# Side-chain substitutions in a minibinder for a sulfur carrier protein

The target is the molybdopterin synthase sulfur carrier subunit from Acidobacteriota: MNRQIQVKVLFFGATAEITKTREIDIEIPANMKAGELLNQITCKFPSLKNYSLLMAVNQEYANAEKILEDRDEIAIFTPVSGG

The starting design is a helical minibinder of 94 residues: ERFRRISAAELERLQRRVRSLERFINRGVDLEFIIRFFKKFLREIGEFRDPEFARLYREGRTELEFIESESLSDTQAAREIRRLLRELRAALRR

The two are predicted to dock like this:
């Protein structure tokens, strides 16, 4: 049986414009990977798929393999590298 | 002043956070995120009773007030934050 955990997702710049919010609180299964959360979010907001997205978990760079924990803060944003 | 010793694990976490913030600044991510991240980082170092961290906390708070009260460009604000991160990185090397 998968336990549910509570996490906060933060949006900035283009990701805040696309989602029309700066933050959301959501419940997710325990041991979910950051990449799986990102997939759920891009499914809900398909315009995000047009961007190369970066993540931070608790103020540290995170890749898709980061295991999420209860009360984690996940920031999702775009690089603005040229072009 | 009373000192709280930083553990090796805490020091490594702070070092990772400094490197992460530098990485995000170099990628040109939104300034609002950079400032929010930096504010949280300063709050954390302020929890340790370390004279160097106390000085850097005060300098960081002053610089954030300057950035927020002035009409600095994103580039100017990022440059100021990057300068402080160099000092923080040096302090974290202990």

The target's strands present a hydrophobic patch of Leu10, Phe12, Leu54, Ala56, Ala75 and Phe77, bordered by Arg22, Glu73 and a loop running from Asn58 to Tyr61. Every structure and verdict on binding here is computed, not measured.

All substitutions are in the binder. Each variant is compared with its parent, the best design so far.

## Arginine 27 to leucine, arginine 36 to tyrosine

Arg27 touches target Leu54 and Pro79 and shares a backbone hydrogen bond with Val80, while Arg36 lies against target Leu10 and Phe12. What do uncharged replacements do?

Prediction: Modelled affinity increases, and this variant becomes the parent. Tyr36 keeps the old contacts and hydrogen-bonds to target Glu73, Leu27 makes little contact, and binder Phe37 gains target Ala56 and Ala75. An aromatic ring plausibly suits the hydrophobic patch, though either substitution could be responsible.

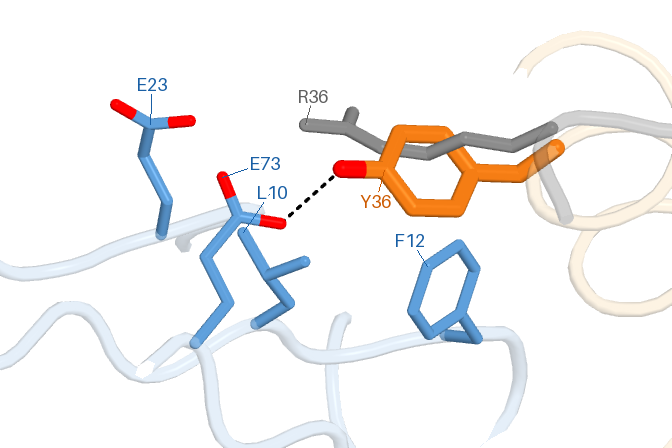
Arginine 36 (gray) to tyrosine (orange), with target Leu10, Phe12 and Glu73 in blue. Throughout, dashed lines are the polar contacts of just the one model drawn; a bond that most other predictions lack is treated as absent in the text.

## Valine 29 to glutamate, tyrosine 36 to arginine

Val29 touches target Phe77, and Tyr36 meets target Leu10, Phe12 and Glu73. How do charges fare here?

Prediction: The variant is far less likely to bind, by the model, and cannot be placed reliably on the target. Charge beside Phe77 and loss of the tyrosine may both contribute.

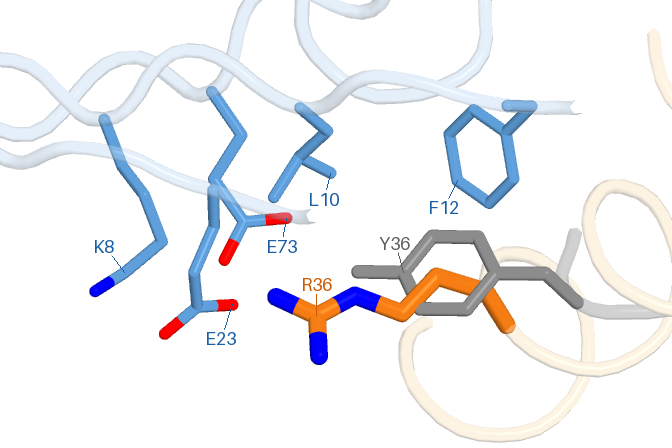
Tyrosine 36 to arginine, near target Leu10, Phe12 and Glu73.

## Serine 20 to threonine

Ser20 sits against target Glu60 and Tyr61, hydrogen-bonding to the Tyr61 backbone. What does an added methyl group do?

Prediction: Computed affinity decreases sharply. Thr20 loses the hydrogen bond and only grazes the loop. Binder Arg16 and Phe37 also lose contacts, although Tyr36 gains a bond to target Gln59. The branched side chain may fit this close approach poorly.

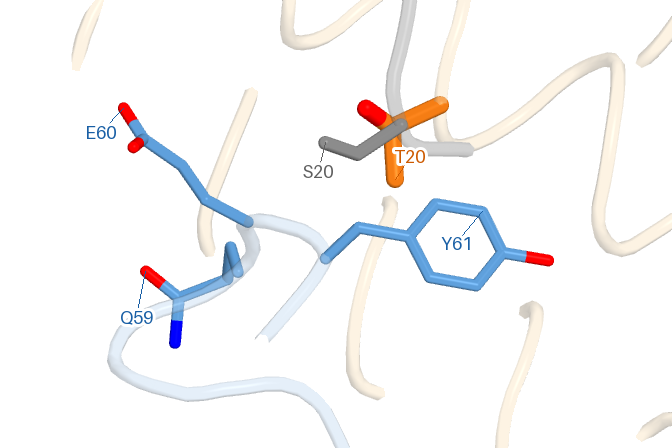
Serine 20 to threonine, beside target Gln59, Glu60 and Tyr61.

## Arginine 16 to lysine, arginine 17 to histidine

Arg16 forms a salt bridge with target Glu60. Arg17 touches target Gln59 and Glu60 and hydrogen-bonds to the Asn58 backbone. What follows when both change?

Prediction: The pair underperforms in silico. His17 preserves its position's contacts, but Lys16 touches Glu60 without the salt bridge, and binder Ser20 loses packing against target Tyr61. The missing bridge is a possible cause.

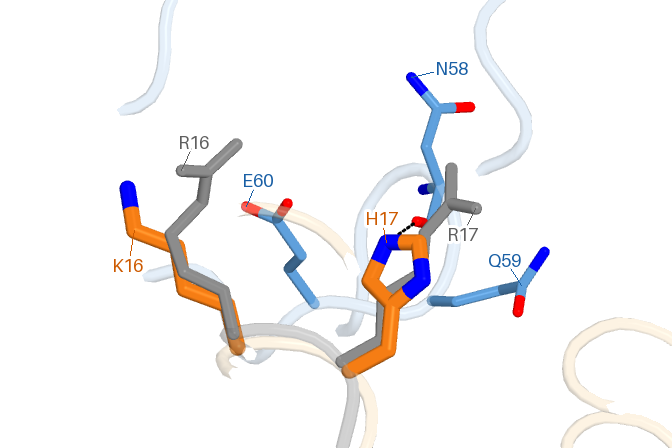
Arginine 16 to lysine and arginine 17 to histidine, with target Asn58, Gln59 and Glu60.

## Arginine 17 to asparagine

Arg17 extends along target Asn58, Gln59 and Glu60. How does a short amide compare?

Prediction: Expected affinity is lower. Asn17 scarcely reaches these residues, the Asn58 hydrogen bond disappears, and binder Ser20 again loses packing against target Tyr61. Arginine's reach probably helps hold this loop.

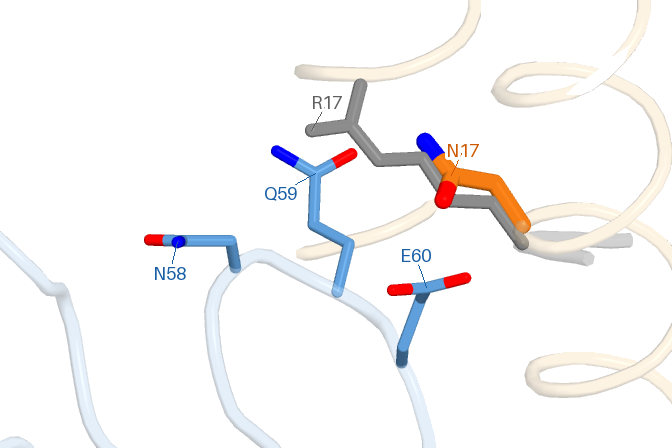
Arginine 17 to asparagine, beside target Asn58, Gln59 and Glu60.

## Valine 29 to tryptophan

Val29, in the loop between the binder's first two helices, rests on target Phe77. What does a much larger hydrophobic group do?

Prediction: Modelled affinity is much lower, even though Trp29 touches both Phe77 and target Leu54. The contacts do not explain this, but the ring may be too bulky for the loop.

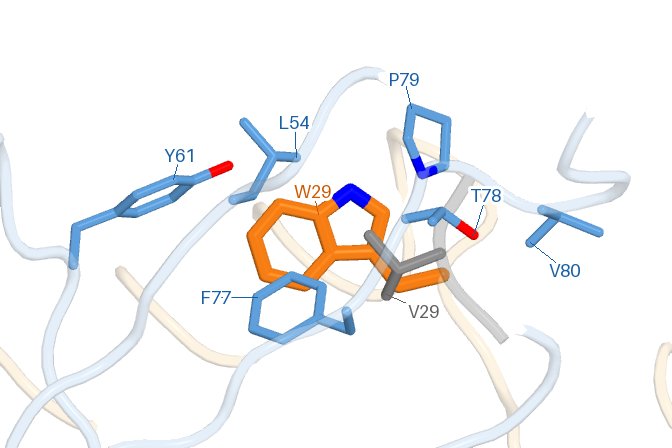
Valine 29 to tryptophan, near target Leu54 and Phe77.

## Tyrosine 36 to lysine

Tyr36 covers target Leu10 and Phe12 and hydrogen-bonds to Glu73. How does a flexible, positive side chain compare?

Prediction: By the model, binding is less likely. Lys36 retains only Phe12, and binder Phe37 loses target Ala75. Tyrosine seems to suit this boundary by offering a ring to the hydrophobic side and a hydroxyl to the acid.

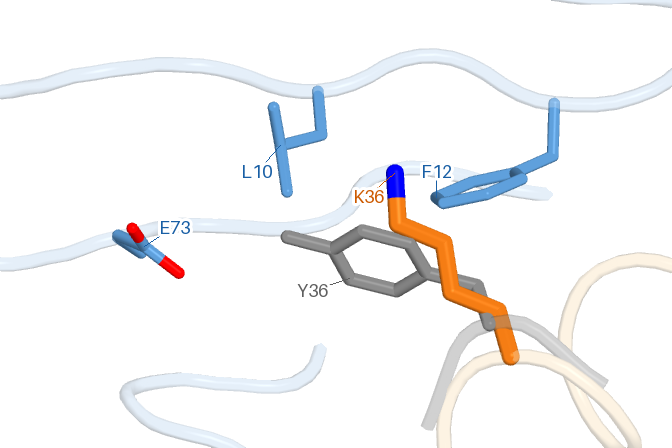
Tyrosine 36 to lysine, with target Leu10, Phe12 and Glu73.

## Phenylalanine 24 to alanine

Phe24, on the first helix, nestles among target Ala56, Tyr61 and Phe77. What happens without its ring?

Prediction: Computed affinity decreases. Ala24 only brushes Tyr61, probably leaving hydrophobic surface uncovered.

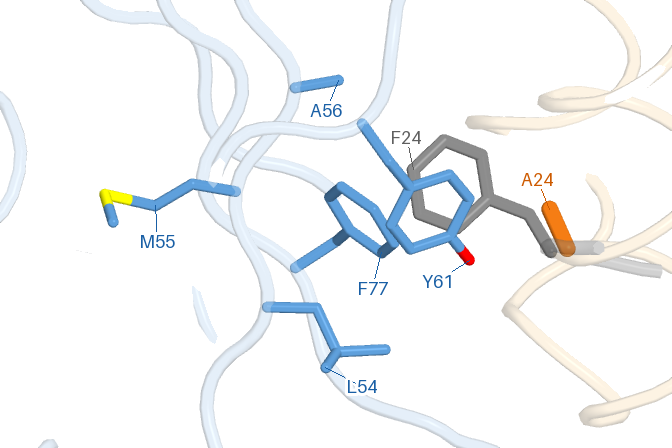
Phenylalanine 24 to alanine, among target Ala56, Tyr61 and Phe77.

## Arginine 13 to phenylalanine, lysine 40 to arginine

Arg13 grazes target Glu60, while Lys40 touches target Gln59 and forms a salt bridge with Glu73. What does replacing both do?

Prediction: This variant underperforms in silico. Arg40 keeps lysine's contacts, and Phe13 finds no lasting partner. Binder Tyr36 gains a bond to Gln59, but binder Ser20 and Phe37 lose packing, which may explain the decline. Neither substitution can be blamed alone.

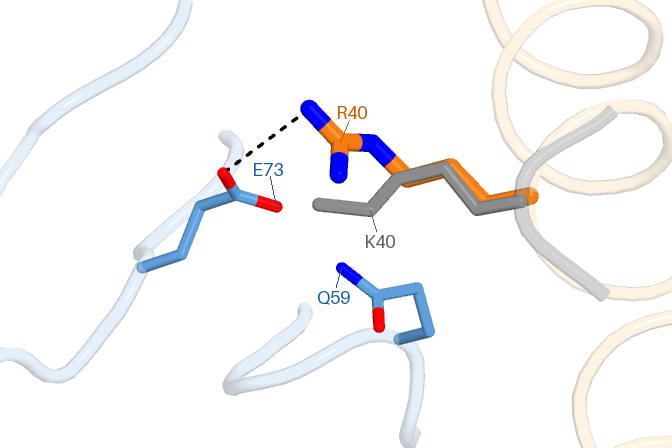
Lysine 40 to arginine, beside target Gln59 and Glu73.

## Serine 20 to glutamate

Ser20 lies against target Glu60 and bonds to the Tyr61 backbone. How does a longer, acidic residue fare?

Prediction: Expected affinity decreases. Glu20 loses the hydrogen bond, and binder Arg16, Arg17 and Arg23 shed contacts with the same loop, despite gains at binder Asp30 and Tyr36. Extra size and repulsion from Glu60 are plausible causes.

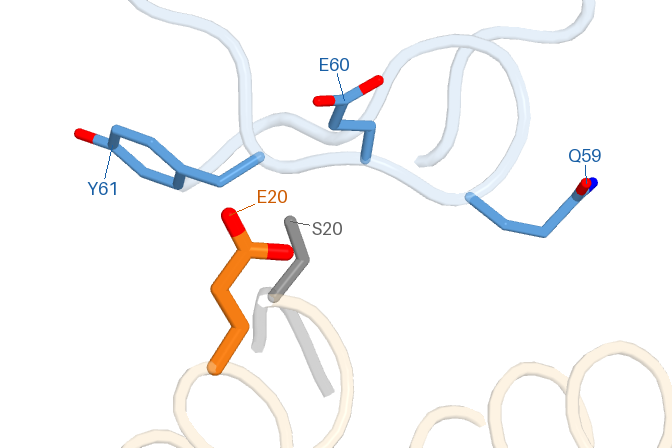
Serine 20 to glutamate, near target Gln59, Glu60 and Tyr61.

## Arginine 16 to lysine, phenylalanine 37 to tyrosine

Arg16 pairs with target Glu60, and Phe37 contacts target Ala56, Gln59 and Ala75. Do these conservative substitutions matter?

Prediction: Modelled affinity is lower. Lys16 again lacks the salt bridge, and Tyr37 loses Ala56. Either loss could account for the result.

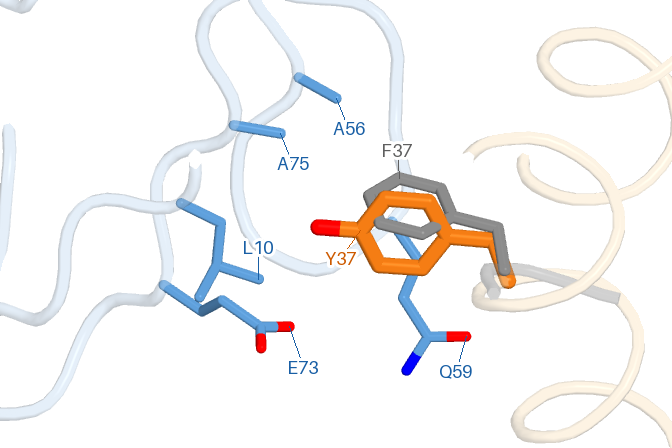
Phenylalanine 37 to tyrosine, with target Ala56, Gln59 and Ala75.

## Arginine 23 to leucine

Arg23 leans on target Tyr61. What does a purely hydrophobic side chain change?

Prediction: Computed affinity is about the same, so the parent stays. Leu23 still touches Tyr61, though binder Phe37 loses target Ala75. The charge at position 23 appears dispensable.

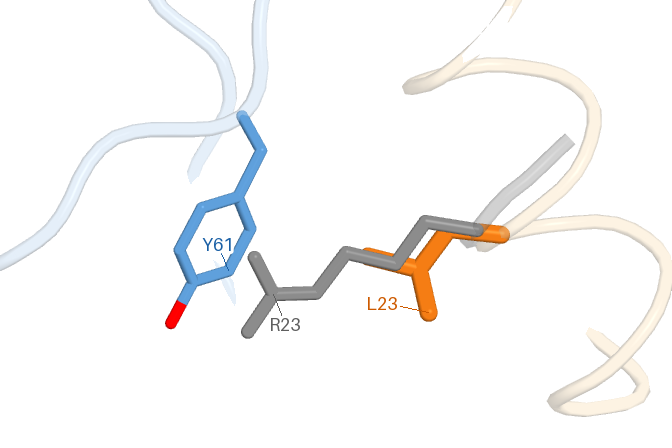
Arginine 23 to leucine, beside target Tyr61.

## Serine 20 to arginine, phenylalanine 33 to tyrosine

Ser20 bonds to the target's Tyr61 backbone, and Phe33 meets target Phe12, Ala75 and Phe77. What if both grow?

Prediction: The variant underperforms heavily in silico. Arg20 trades the backbone bond for a salt bridge with target Glu60, while binder Arg16 and Arg17 lose loop contacts. Tyr33 adds target Ala56. Crowding at the loop or a hydroxyl in the hydrophobic patch could be responsible.

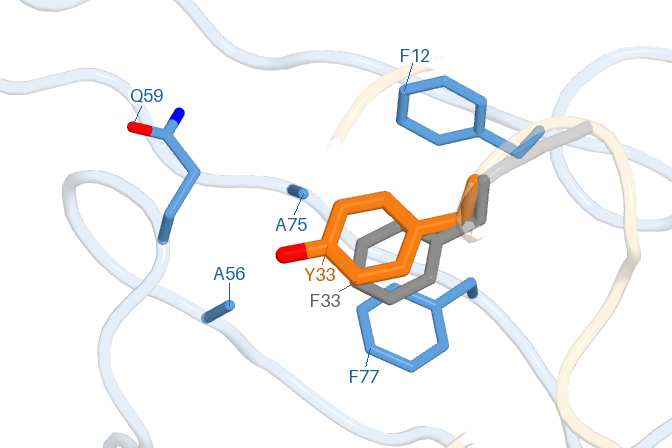
Phenylalanine 33 to tyrosine, among target Phe12, Ala56, Ala75 and Phe77.

## Phenylalanine 33 to leucine

Phe33 faces target Phe12, Ala75 and Phe77 from the second helix. How does a smaller, aliphatic residue fare?

Prediction: Modelled affinity increases greatly, and this variant becomes the parent. Leu33 keeps Phe12 and Phe77 but gives up Ala75, while binder Asp30 now reaches target Gly13. Leucine may fit better between the target's rings and let neighboring residues settle.

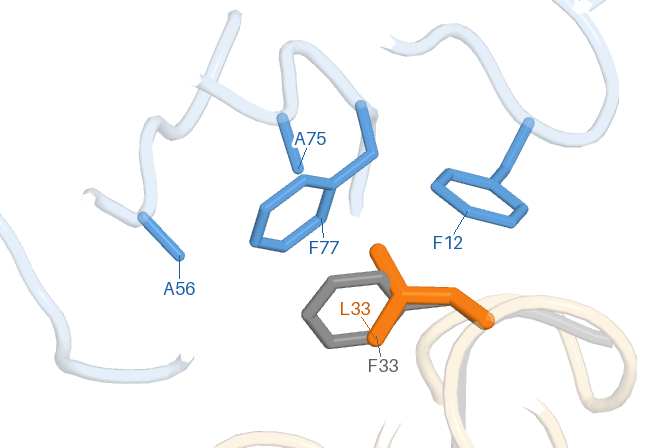
Phenylalanine 33 to leucine, among target Phe12, Ala56, Ala75 and Phe77.

## Arginine 17 to isoleucine, serine 20 to threonine

In this parent, Arg17 touches target Gln59 and bonds to the Asn58 backbone, while Ser20 touches target Glu60 and bonds to the Tyr61 backbone. What do branched replacements do?

Prediction: Binding is less likely, by the model. Thr20 keeps serine's contacts, but Ile17 retains only Gln59. Binder Arg13 picks up target Asn58 and Glu60, and binder Phe41 bonds through its backbone to Gln59, apparently without making up the cost.

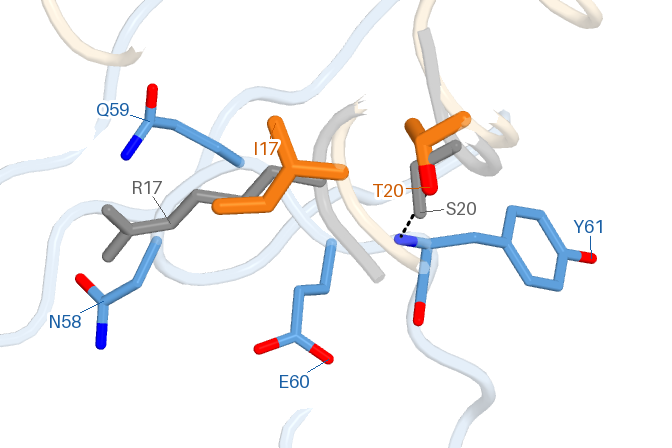
Arginine 17 to isoleucine and serine 20 to threonine, along target Asn58 to Tyr61.

## Glutamate 32 to aspartate, threonine 75 to alanine

Glu32 forms a salt bridge with target Arg22, while binder Thr75, on the fourth helix, has no consistent target partner. What does shortening both do?

Prediction: Expected affinity holds about level, and the parent stays. Asp32 keeps the bridge, touches target Phe12 and bonds to the Gly13 backbone. These additions bring no evident benefit.

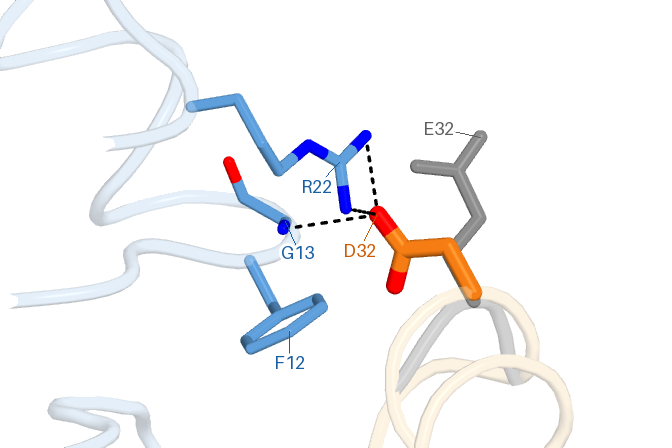
Glutamate 32 to aspartate, with target Phe12, Gly13 and Arg22.

## Serine 20 to threonine, glutamate 80 to leucine

Ser20 meets target Glu60 and the Tyr61 backbone, whereas binder Glu80 lies outside the interface. How does this pair fare?

Prediction: Computed affinity is lower. Thr20 keeps the hydrogen bond and adds packing against Tyr61, and Leu80 remains unengaged, so the contacts offer no explanation. Every variant with Thr20 has underperformed, which suggests a preference for serine, though Leu80 may contribute.

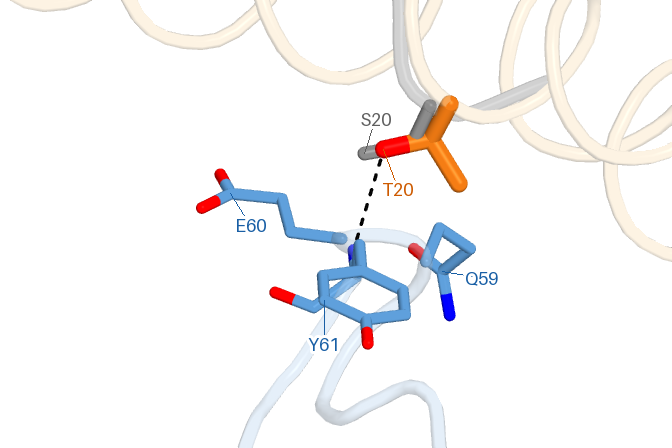
Serine 20 to threonine, with target Gln59, Glu60 and Tyr61.

## Aspartate 30 to proline, isoleucine 34 to valine

Asp30 touches target Gly13 from the binder's loop, and Ile34 makes no regular target contact. What do a rigid ring and a smaller side chain change?

Prediction: The variant roughly matches the parent in silico and is not kept. Pro30 touches target Phe12, Gly13 and Val80, binder Glu32 bonds to the Gly13 backbone, and Val34 stays off the target. The loop seems to tolerate proline.

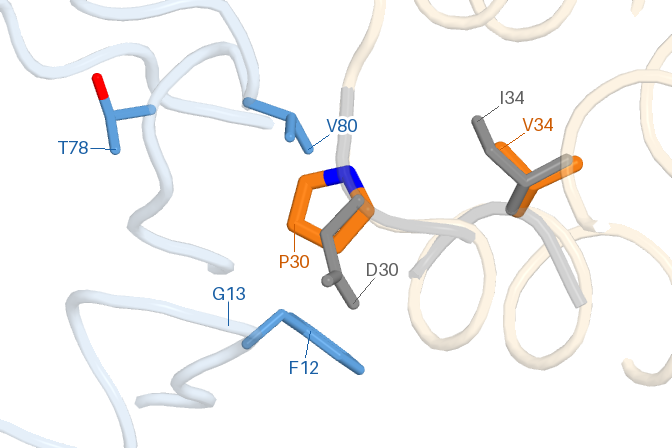
Aspartate 30 to proline and isoleucine 34 to valine, with target Phe12, Gly13 and Val80.

## Aspartate 30 to proline, glutamate 32 to aspartate

Asp30 meets target Gly13, and Glu32 pairs with target Arg22. What happens when these substitutions are combined?

Prediction: Modelled affinity is essentially unchanged, and the parent stays. Pro30 again reaches target Phe12, Gly13 and Val80. Asp32 keeps the salt bridge, lies against Phe12 and Arg22, and bonds to the Gly13 backbone. Extra contact at this edge appears to matter little.

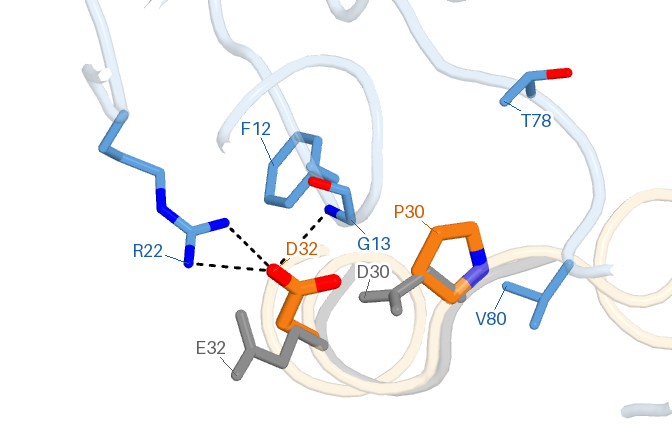
Aspartate 30 to proline and glutamate 32 to aspartate, with target Phe12, Gly13, Arg22 and Val80.

## What this target wants from a binder

The best design carries arginine 27 to leucine, phenylalanine 33 to leucine and arginine 36 to tyrosine, and its predicted affinity is far higher than the starting design's. Its sequence is: ERFRRISAAELERLQRRVRSLERFINLGVDLELIIYFFKKFLREIGEFRDPEFARLYREGRTELEFIESESLSDTQAAREIRRLLRELRAALRR

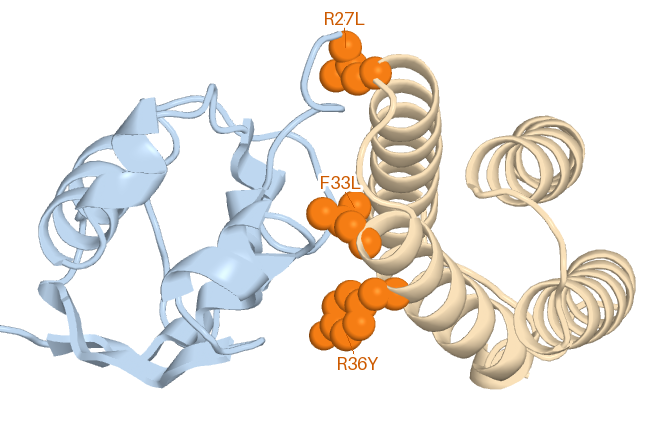
The final complex, with the target pale blue, the binder pale orange and the substituted side chains as orange spheres.

The predictions favor a hydrophobic center of binder Phe24, Val29, Leu33 and Phe37 over target Phe12, Ala56, Ala75 and Phe77. Fit seems to count for more than size, with a ring preferred at 24, a compact residue at 29 and leucine at 33. Alongside, binder Tyr36 spans target Leu10, Phe12 and Glu73.

At the polar rim, the predictions favor a small serine at 20 and arginine at 17, both bonding to the target loop's backbone, and arginine at 16 paired with target Glu60. The best design also keeps salt bridges from binder Glu32 to target Arg22 and from binder Lys40 to target Glu73. Binder positions 23 and 30 tolerate the replacements tried, and 32 accepts either acid.

By the model, the changes to avoid are enlarging binder residue 20, shortening the arginines at 16 and 17, removing the rings at 24 or 36, and placing tryptophan at 29. Adding charge or hydroxyl groups to the hydrophobic center also looks unfavorable, though that evidence comes only from paired substitutions.